Engineer: The target is the ATP-dependent dethiobiotin synthetase BioD from Hydrogenophaga sp.

Target sequence: MPGSFFVLGEGECAHWAALALMACLREQGLRIAALMPLARDAQWRQGRWHSERVAQLQAASSFAFPATALCPWPQPDPTDPSQAATAQRHPPNPDELADSFAVLATWADLVVVDGAGDPEESLAPGLAIDDMVQALGLPVVVACENSDTSRRQAKAAVMRCRERGIPVIGWVVAGEPLGCTLSAPCLGQIPADELHDPARASRRIDASHLLGLLGVGGGVGVQDPGQARH

Starting nanobody, numbered sequentially along the chain: QVQLVESGGGLVRTGGSLRLSCAASGSSFRILSAKWYRQAPGLQREWIATIYRSGKTSYASSVEGRFTGSRENEETVYLYLNNLEPEDTAVYYCEVRIPETLDYYWGQGTQVTVSS

Folding the sequences together gives this model.
């Protein structure tokens, strides 16, 4: 799907960057959906999974998507012993990931994939975050904080993407400006006090630059809200 | 609302075959994708097959080669159970996603009993 992309980076940083990017793209008149394959904050309650991160992506999406459409594999926090024995009803696999993406793409102009999580964490043998990036074949936006840990993970993510032939089309900085680049365009820098407010954070994203990198003509005509693409 | 009904269960001898079906009750709905599960007494509900929007299928290793999921139209999904064994005795459930909501809905289940 042209214009869709995967957001990688340290867990919370990637998630908040994804929300800012979604808000930015919606302000350009695009119909946006999110996909969060791996949600590690989920709780099993009353026969359903509940995740704050998925709920935030639902609210940021252009349509009222159910949580199950945005997150095929909700997972409990691995450090919460009250949820340790929660059963996975179906095993993760690349065909279901691709199907989940395709379903959202029927409704949206593009899908923002929230790659929040540990890049080495695996849902199943051969299905870690890097395998999900490979399976979807999407370009990557890297989110980074100005911390030693976040910079190392961002640099490692860029290196792994390039080793696999996956384009890294840009990056977003959460907090103070970095003193370096990741060999990709900087799409914006979001001050710490604005990061958790997607409407404010979105104004820190260079929208014209983002659209140019995605190859999307977002300024051409206003999209009709509520109509699905086929 | 959306009510799903599984059918085709029953009693069958070892080595026998059944065809399960899953469709909306009372009115036709398009089925975007579907999953089949089963639950034997005292055990957790086990995923056994997925029929994706594309028509592709995935199977649990316990049933691969013996069970086949399919869709012949947009309103009904099937699960063909072949070479049944007593260990396949369970209540079989479908879980379907419909395009109107993009959410999943469960059926009430159909009993499959395999006698020796």

Analyst: Every structure and effect on binding here is computed, not measured.

Engineer: What does S58Y do, in the nanobody's CDR2?

Analyst: It is predicted to be very harmful. Ser58 only grazes the target's Asn93 and Asp95, and with tyrosine there the complex has no reliable placement, so contacts can't tell us why. The starting design stays as the baseline.

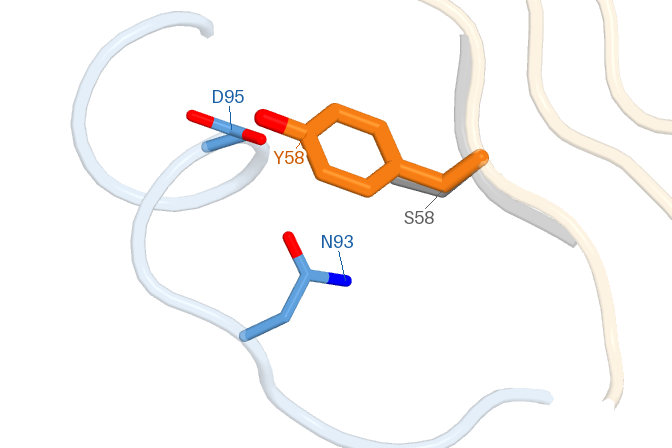
S58Y overlaid on the baseline pose near the target's Asn93 and Asp95, with the old side chain gray, the new one orange and target residues blue. These views use one predicted model apiece and draw its polar contacts as dashes; the text counts only contacts that most of the models share.

Engineer: And P99F, in CDR3?

Analyst: The predicted effect is negative. The binder's Pro99 just brushes the target's Trp107. Phenylalanine offers more surface and frees the backbone, but the variant finds no dependable pose and is dropped.

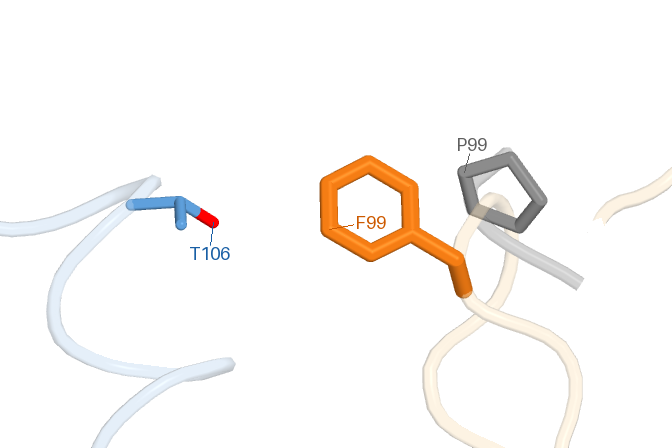
P99F beside the target's Thr106.

Engineer: What about K56R+P99F+L102T, across CDR2 and CDR3?

Analyst: That is predicted to be strongly harmful, and the pose is uncertain. In the baseline, Lys56 forms a salt bridge with the target's Asp95, while Leu102 rests against the target's Phe65, Pro66, Val103 and Trp107. A small, polar threonine may cover that hydrophobic patch poorly, but the three mutations can't be separated. None is kept.

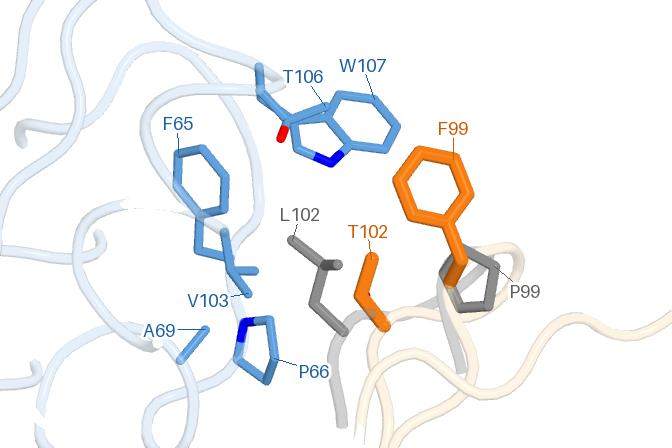
L102T and P99F overlaid on the baseline pose, with the target's Phe65, Pro66, Val103, Thr106 and Trp107.

Engineer: How does Y104E fare, in CDR3?

Analyst: The predicted effect is large and positive, making this the new baseline. Tyr104 lies against the target's Thr68, which glutamate hardly reaches. The binder's Leu102 gains contact with the target's Ala69, while the binder's Asp103 loses its packing on the target's Pro66 and its hydrogen bond to Thr68. An acid may suit the neighborhood of the target's Arg48, but these contacts don't explain the gain.

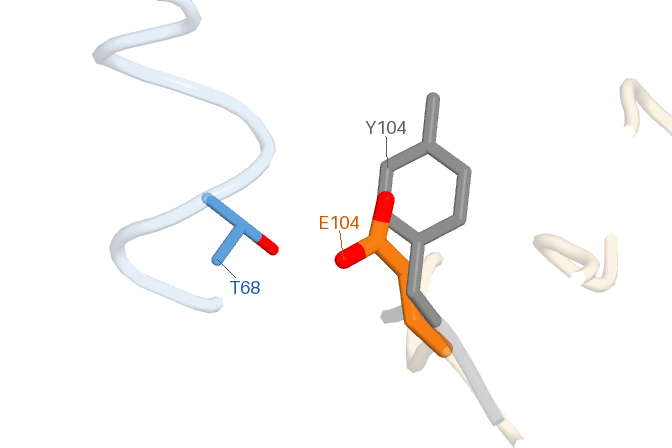
Y104E next to the target's Thr68.

Engineer: From there, S58Y+E104D?

Analyst: The pair is predicted to be very harmful, so the baseline stands. The binder's Ser58 and Glu104 touch the target only lightly, yet replacing them leaves no trustworthy pose. S58Y does that alone in the starting design, so this says little about aspartate.

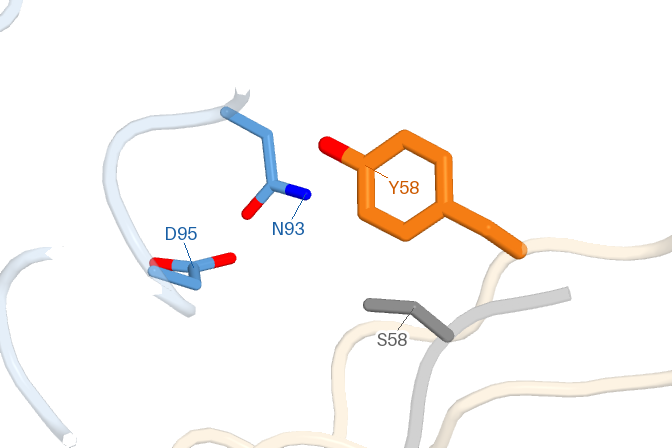
S58Y near the target's Asn93 and Asp95.

Engineer: What happens with S58Y+R97L+P99F?

Analyst: Together they are predicted to be helpful, and all three carry forward. The pose shifts. Tyr58 now lies across the target's Asn93, Asp95, Glu96 and Asp99, hydrogen bonding to Asp99 and the backbone of Asp95. In CDR3, Leu97 trades arginine's hydrogen bond to the target's Thr68 backbone and contact with Ala69 for packing against Pro66 and Trp107. Phe99 meets the target's Thr106 and Trp107, with a backbone hydrogen bond to the latter.

The binder's Leu32 also reaches those two residues, while its Lys35 loses a salt bridge to the target's Glu96. S58Y and P99F are each unfavorable alone, so their bulky rings may fit only in the shifted pose. Leu97 could enable that shift, but no variant isolates it.

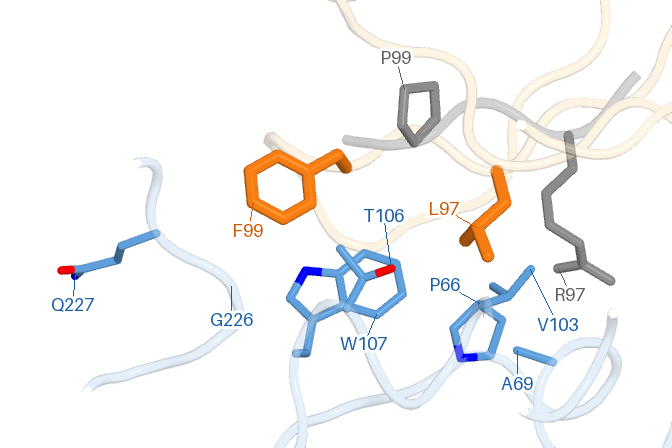
R97L and P99F among the target's Pro66, Ala69, Val103, Thr106 and Trp107.

Engineer: And Y52F+S54N+K56R, all in CDR2?

Analyst: The predicted effect is positive, and the baseline takes all three. Phe52 gives up tyrosine's hydrogen bonds to the target's Glu96 and Ser100, but packs along Glu96, Asp99, Ser100 and Val103. Asn54 hydrogen bonds to the target's Asp99, where serine has no stable contact. Arg56 forms a salt bridge with that same aspartate, which lysine only skims. Surrounding a carboxylate with donors and positive charge plausibly helps, though no single mutation can take the credit.

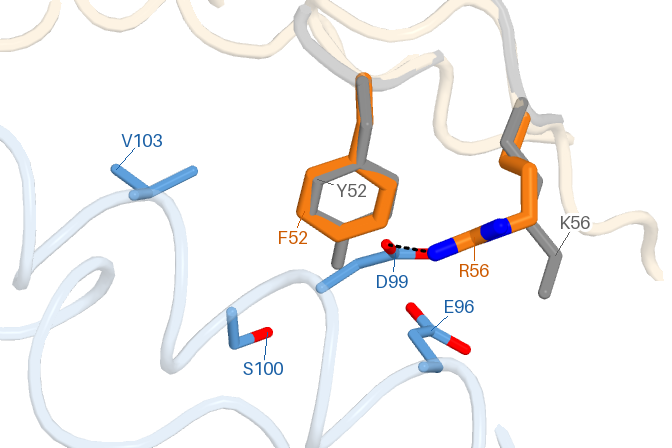
Y52F and K56R facing the target's Glu96, Asp99, Ser100 and Val103.

Engineer: What does L97N+F99D+D103T do to CDR3?

Analyst: It has a large negative predicted effect and is not kept. Asn97 retains the target's Pro66 but loses Trp107. The binder's Asp99 retains the target's Trp107 but loses Thr106. Thr103, like the aspartate it replaces, scarcely meets the target's Pro66, and the binder's Leu102 swaps the target's Phe63 for Pro66. The likely cost is putting polar groups against a nonpolar surface, where they shed water and get little back.

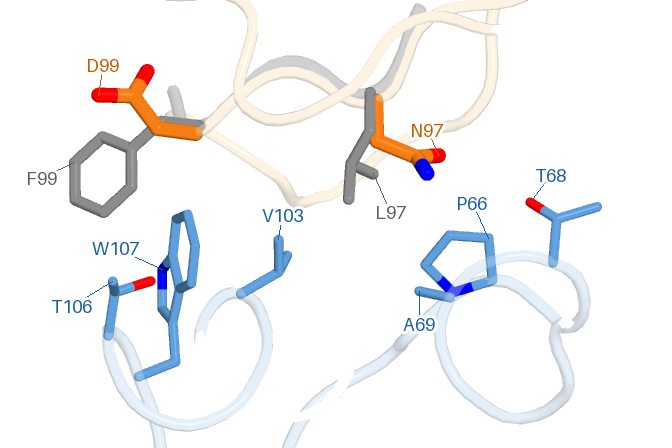
L97N and F99D with the target's Pro66, Thr68, Ala69, Val103, Thr106 and Trp107.

Engineer: How about R53F+E104D, in CDR2 and CDR3?

Analyst: This variant is predicted to be helpful and becomes the baseline. Arg53 makes only glancing contact with the target's Thr106, whereas Phe53 settles onto Ala102, Val103 and Thr106, a largely nonpolar stretch of helix. In the present pose, Glu104 packs against the target's Pro66 and Thr68 and hydrogen bonds to Thr68. The shorter Asp104 gives up the packing, keeps the hydrogen bond and adds a salt bridge to the target's Arg48. The binder's Leu97 also picks up the target's Ala69. Either mutation could account for the gain.

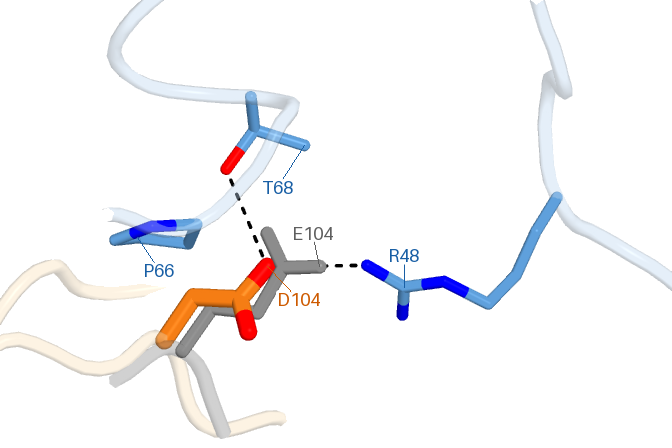
E104D with the target's Arg48, Pro66 and Thr68.

Engineer: What about L102Y, in CDR3?

Analyst: The predicted effect is neutral. Leucine and tyrosine both sit against the target's Phe63, Phe65 and Trp107, and the binder's Glu95 gains contact with the target's Thr68. That aromatic cluster seems to accept either large side chain, and leucine stays.

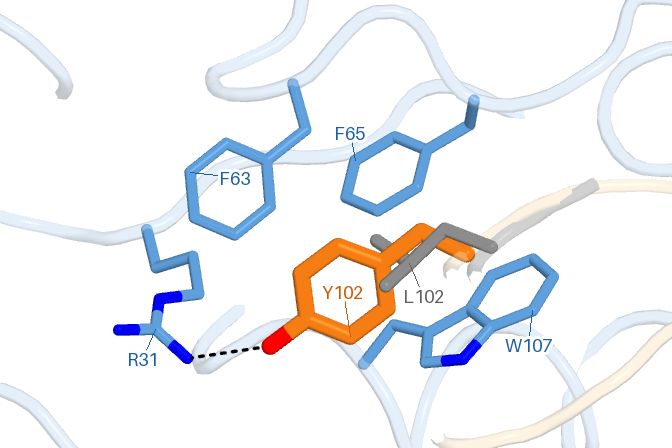
L102Y with the target's Arg31, Phe63, Phe65 and Trp107.

Engineer: And S33Y+F53E, in CDR1 and CDR2?

Analyst: The combination is predicted to be harmless, but no improvement, so the baseline holds. Ser33 only brushes the target's Val103. Tyr33 packs against it and hydrogen bonds to the target's Thr68 side chain and the backbones of Thr68 and Ala69. Meanwhile Glu53 loses all of phenylalanine's hold on the helix, and Leu97 lets go of the target's Ala69. A gain and a loss may be canceling.

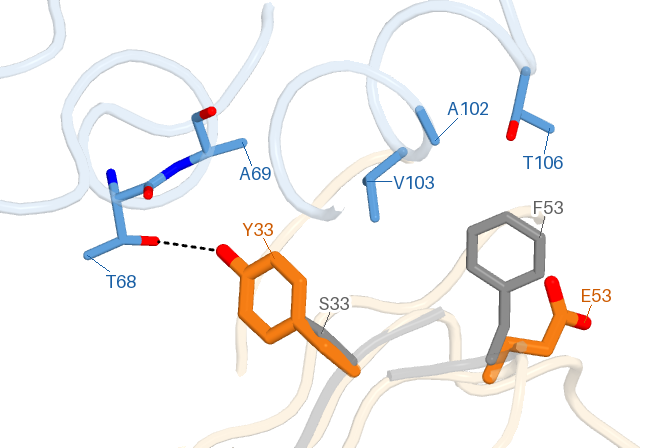
S33Y and F53E with the target's Thr68, Ala69, Ala102, Val103 and Thr106.

Engineer: What does D103Y do, in CDR3?

Analyst: It makes essentially no predicted difference and is not adopted. Aspartate and tyrosine alike only graze the target's Pro66, so this binder position appears to matter little in the current pose.

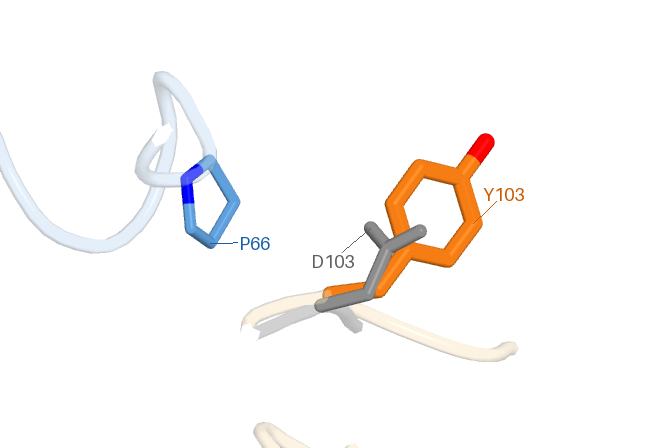
D103Y near the target's Pro66.

Engineer: How does L32F+K35G+D104A fare, across CDR1 and CDR3?

Analyst: It is predicted to be severely harmful, with no credible pose, and the baseline is unchanged. Leu32 normally nestles against the target's Val103 and Trp107, where a ring might crowd. Lys35 hardly touches the target's Pro72, but glycine could loosen the nanobody's own strand. Alanine can't make Asp104's bonds to the target's Arg48 and Thr68. Any of these could be responsible.

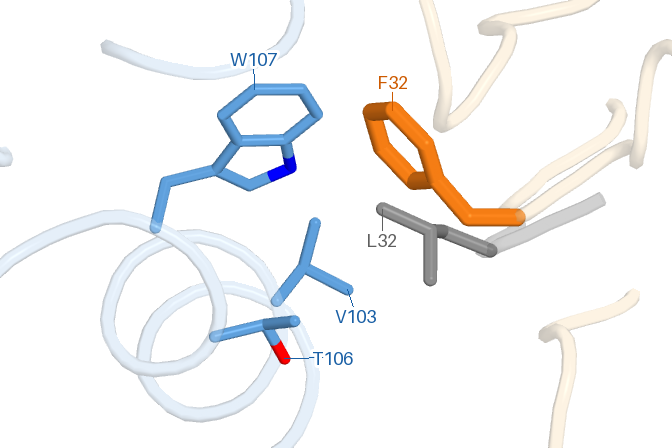
L32F beside the target's Val103, Thr106 and Trp107.

Engineer: And Y58A, in CDR2?

Analyst: The predicted effect is strongly negative, so tyrosine stays. Alanine removes the ring spanning the target's Asn93, Asp95, Glu96 and Asp99, along with both hydrogen bonds, and no reliable pose remains. This single mutation suggests that the shifted interface depends on Tyr58.

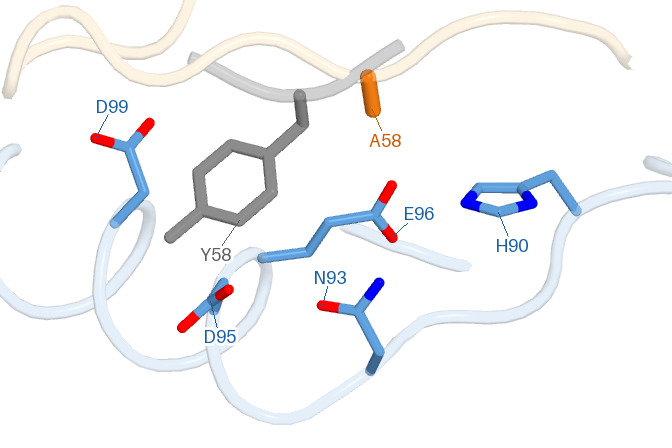
Y58A with the target's His90, Asn93, Asp95, Glu96 and Asp99.

Engineer: Which design comes out best overall?

Analyst: The one carrying Y52F+R53F+S54N+K56R+S58Y+R97L+P99F+Y104D. It is predicted to bind far better than the start, with a confidently modeled interface.

Final sequence: QVQLVESGGGLVRTGGSLRLSCAASGSSFRILSAKWYRQAPGLQREWIATIFFNGRTYYASSVEGRFTGSRENEETVYLYLNNLEPEDTAVYYCEVLIFETLDDYWGQGTQVTVSS

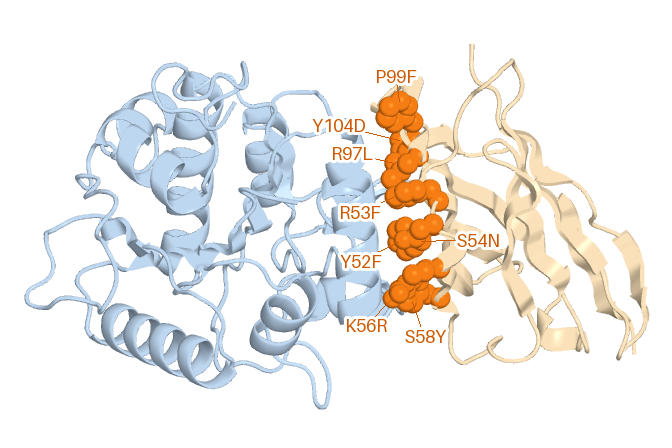
The final complex, with the target pale blue, the binder pale orange and side chains that differ from the start as orange spheres.

Engineer: So what does this target want from a binder?

Analyst: The predictions favor hydrophobic cover for the target's Phe63, Phe65, Pro66, Val103, Thr106 and Trp107. The binder supplies it with Leu32, Phe53, Leu97, Phe99 and leucine or tyrosine at 102. Along the target's acidic Asp95, Glu96 and Asp99, they favor rings at binder positions 52 and 58, with Asn54, Arg56 and Tyr58 all bonding to Asp99. They also favor an acid at binder position 104, near the target's Arg48 and Thr68, while the binder's position 103 looks tolerant.

They argue against polar replacements at binder positions 97 and 99 together, and against trimming Tyr58 once the pose relies on it. They also caution against judging a large side chain in isolation, since Tyr58 and Phe99 are favored here only after arriving together with Leu97.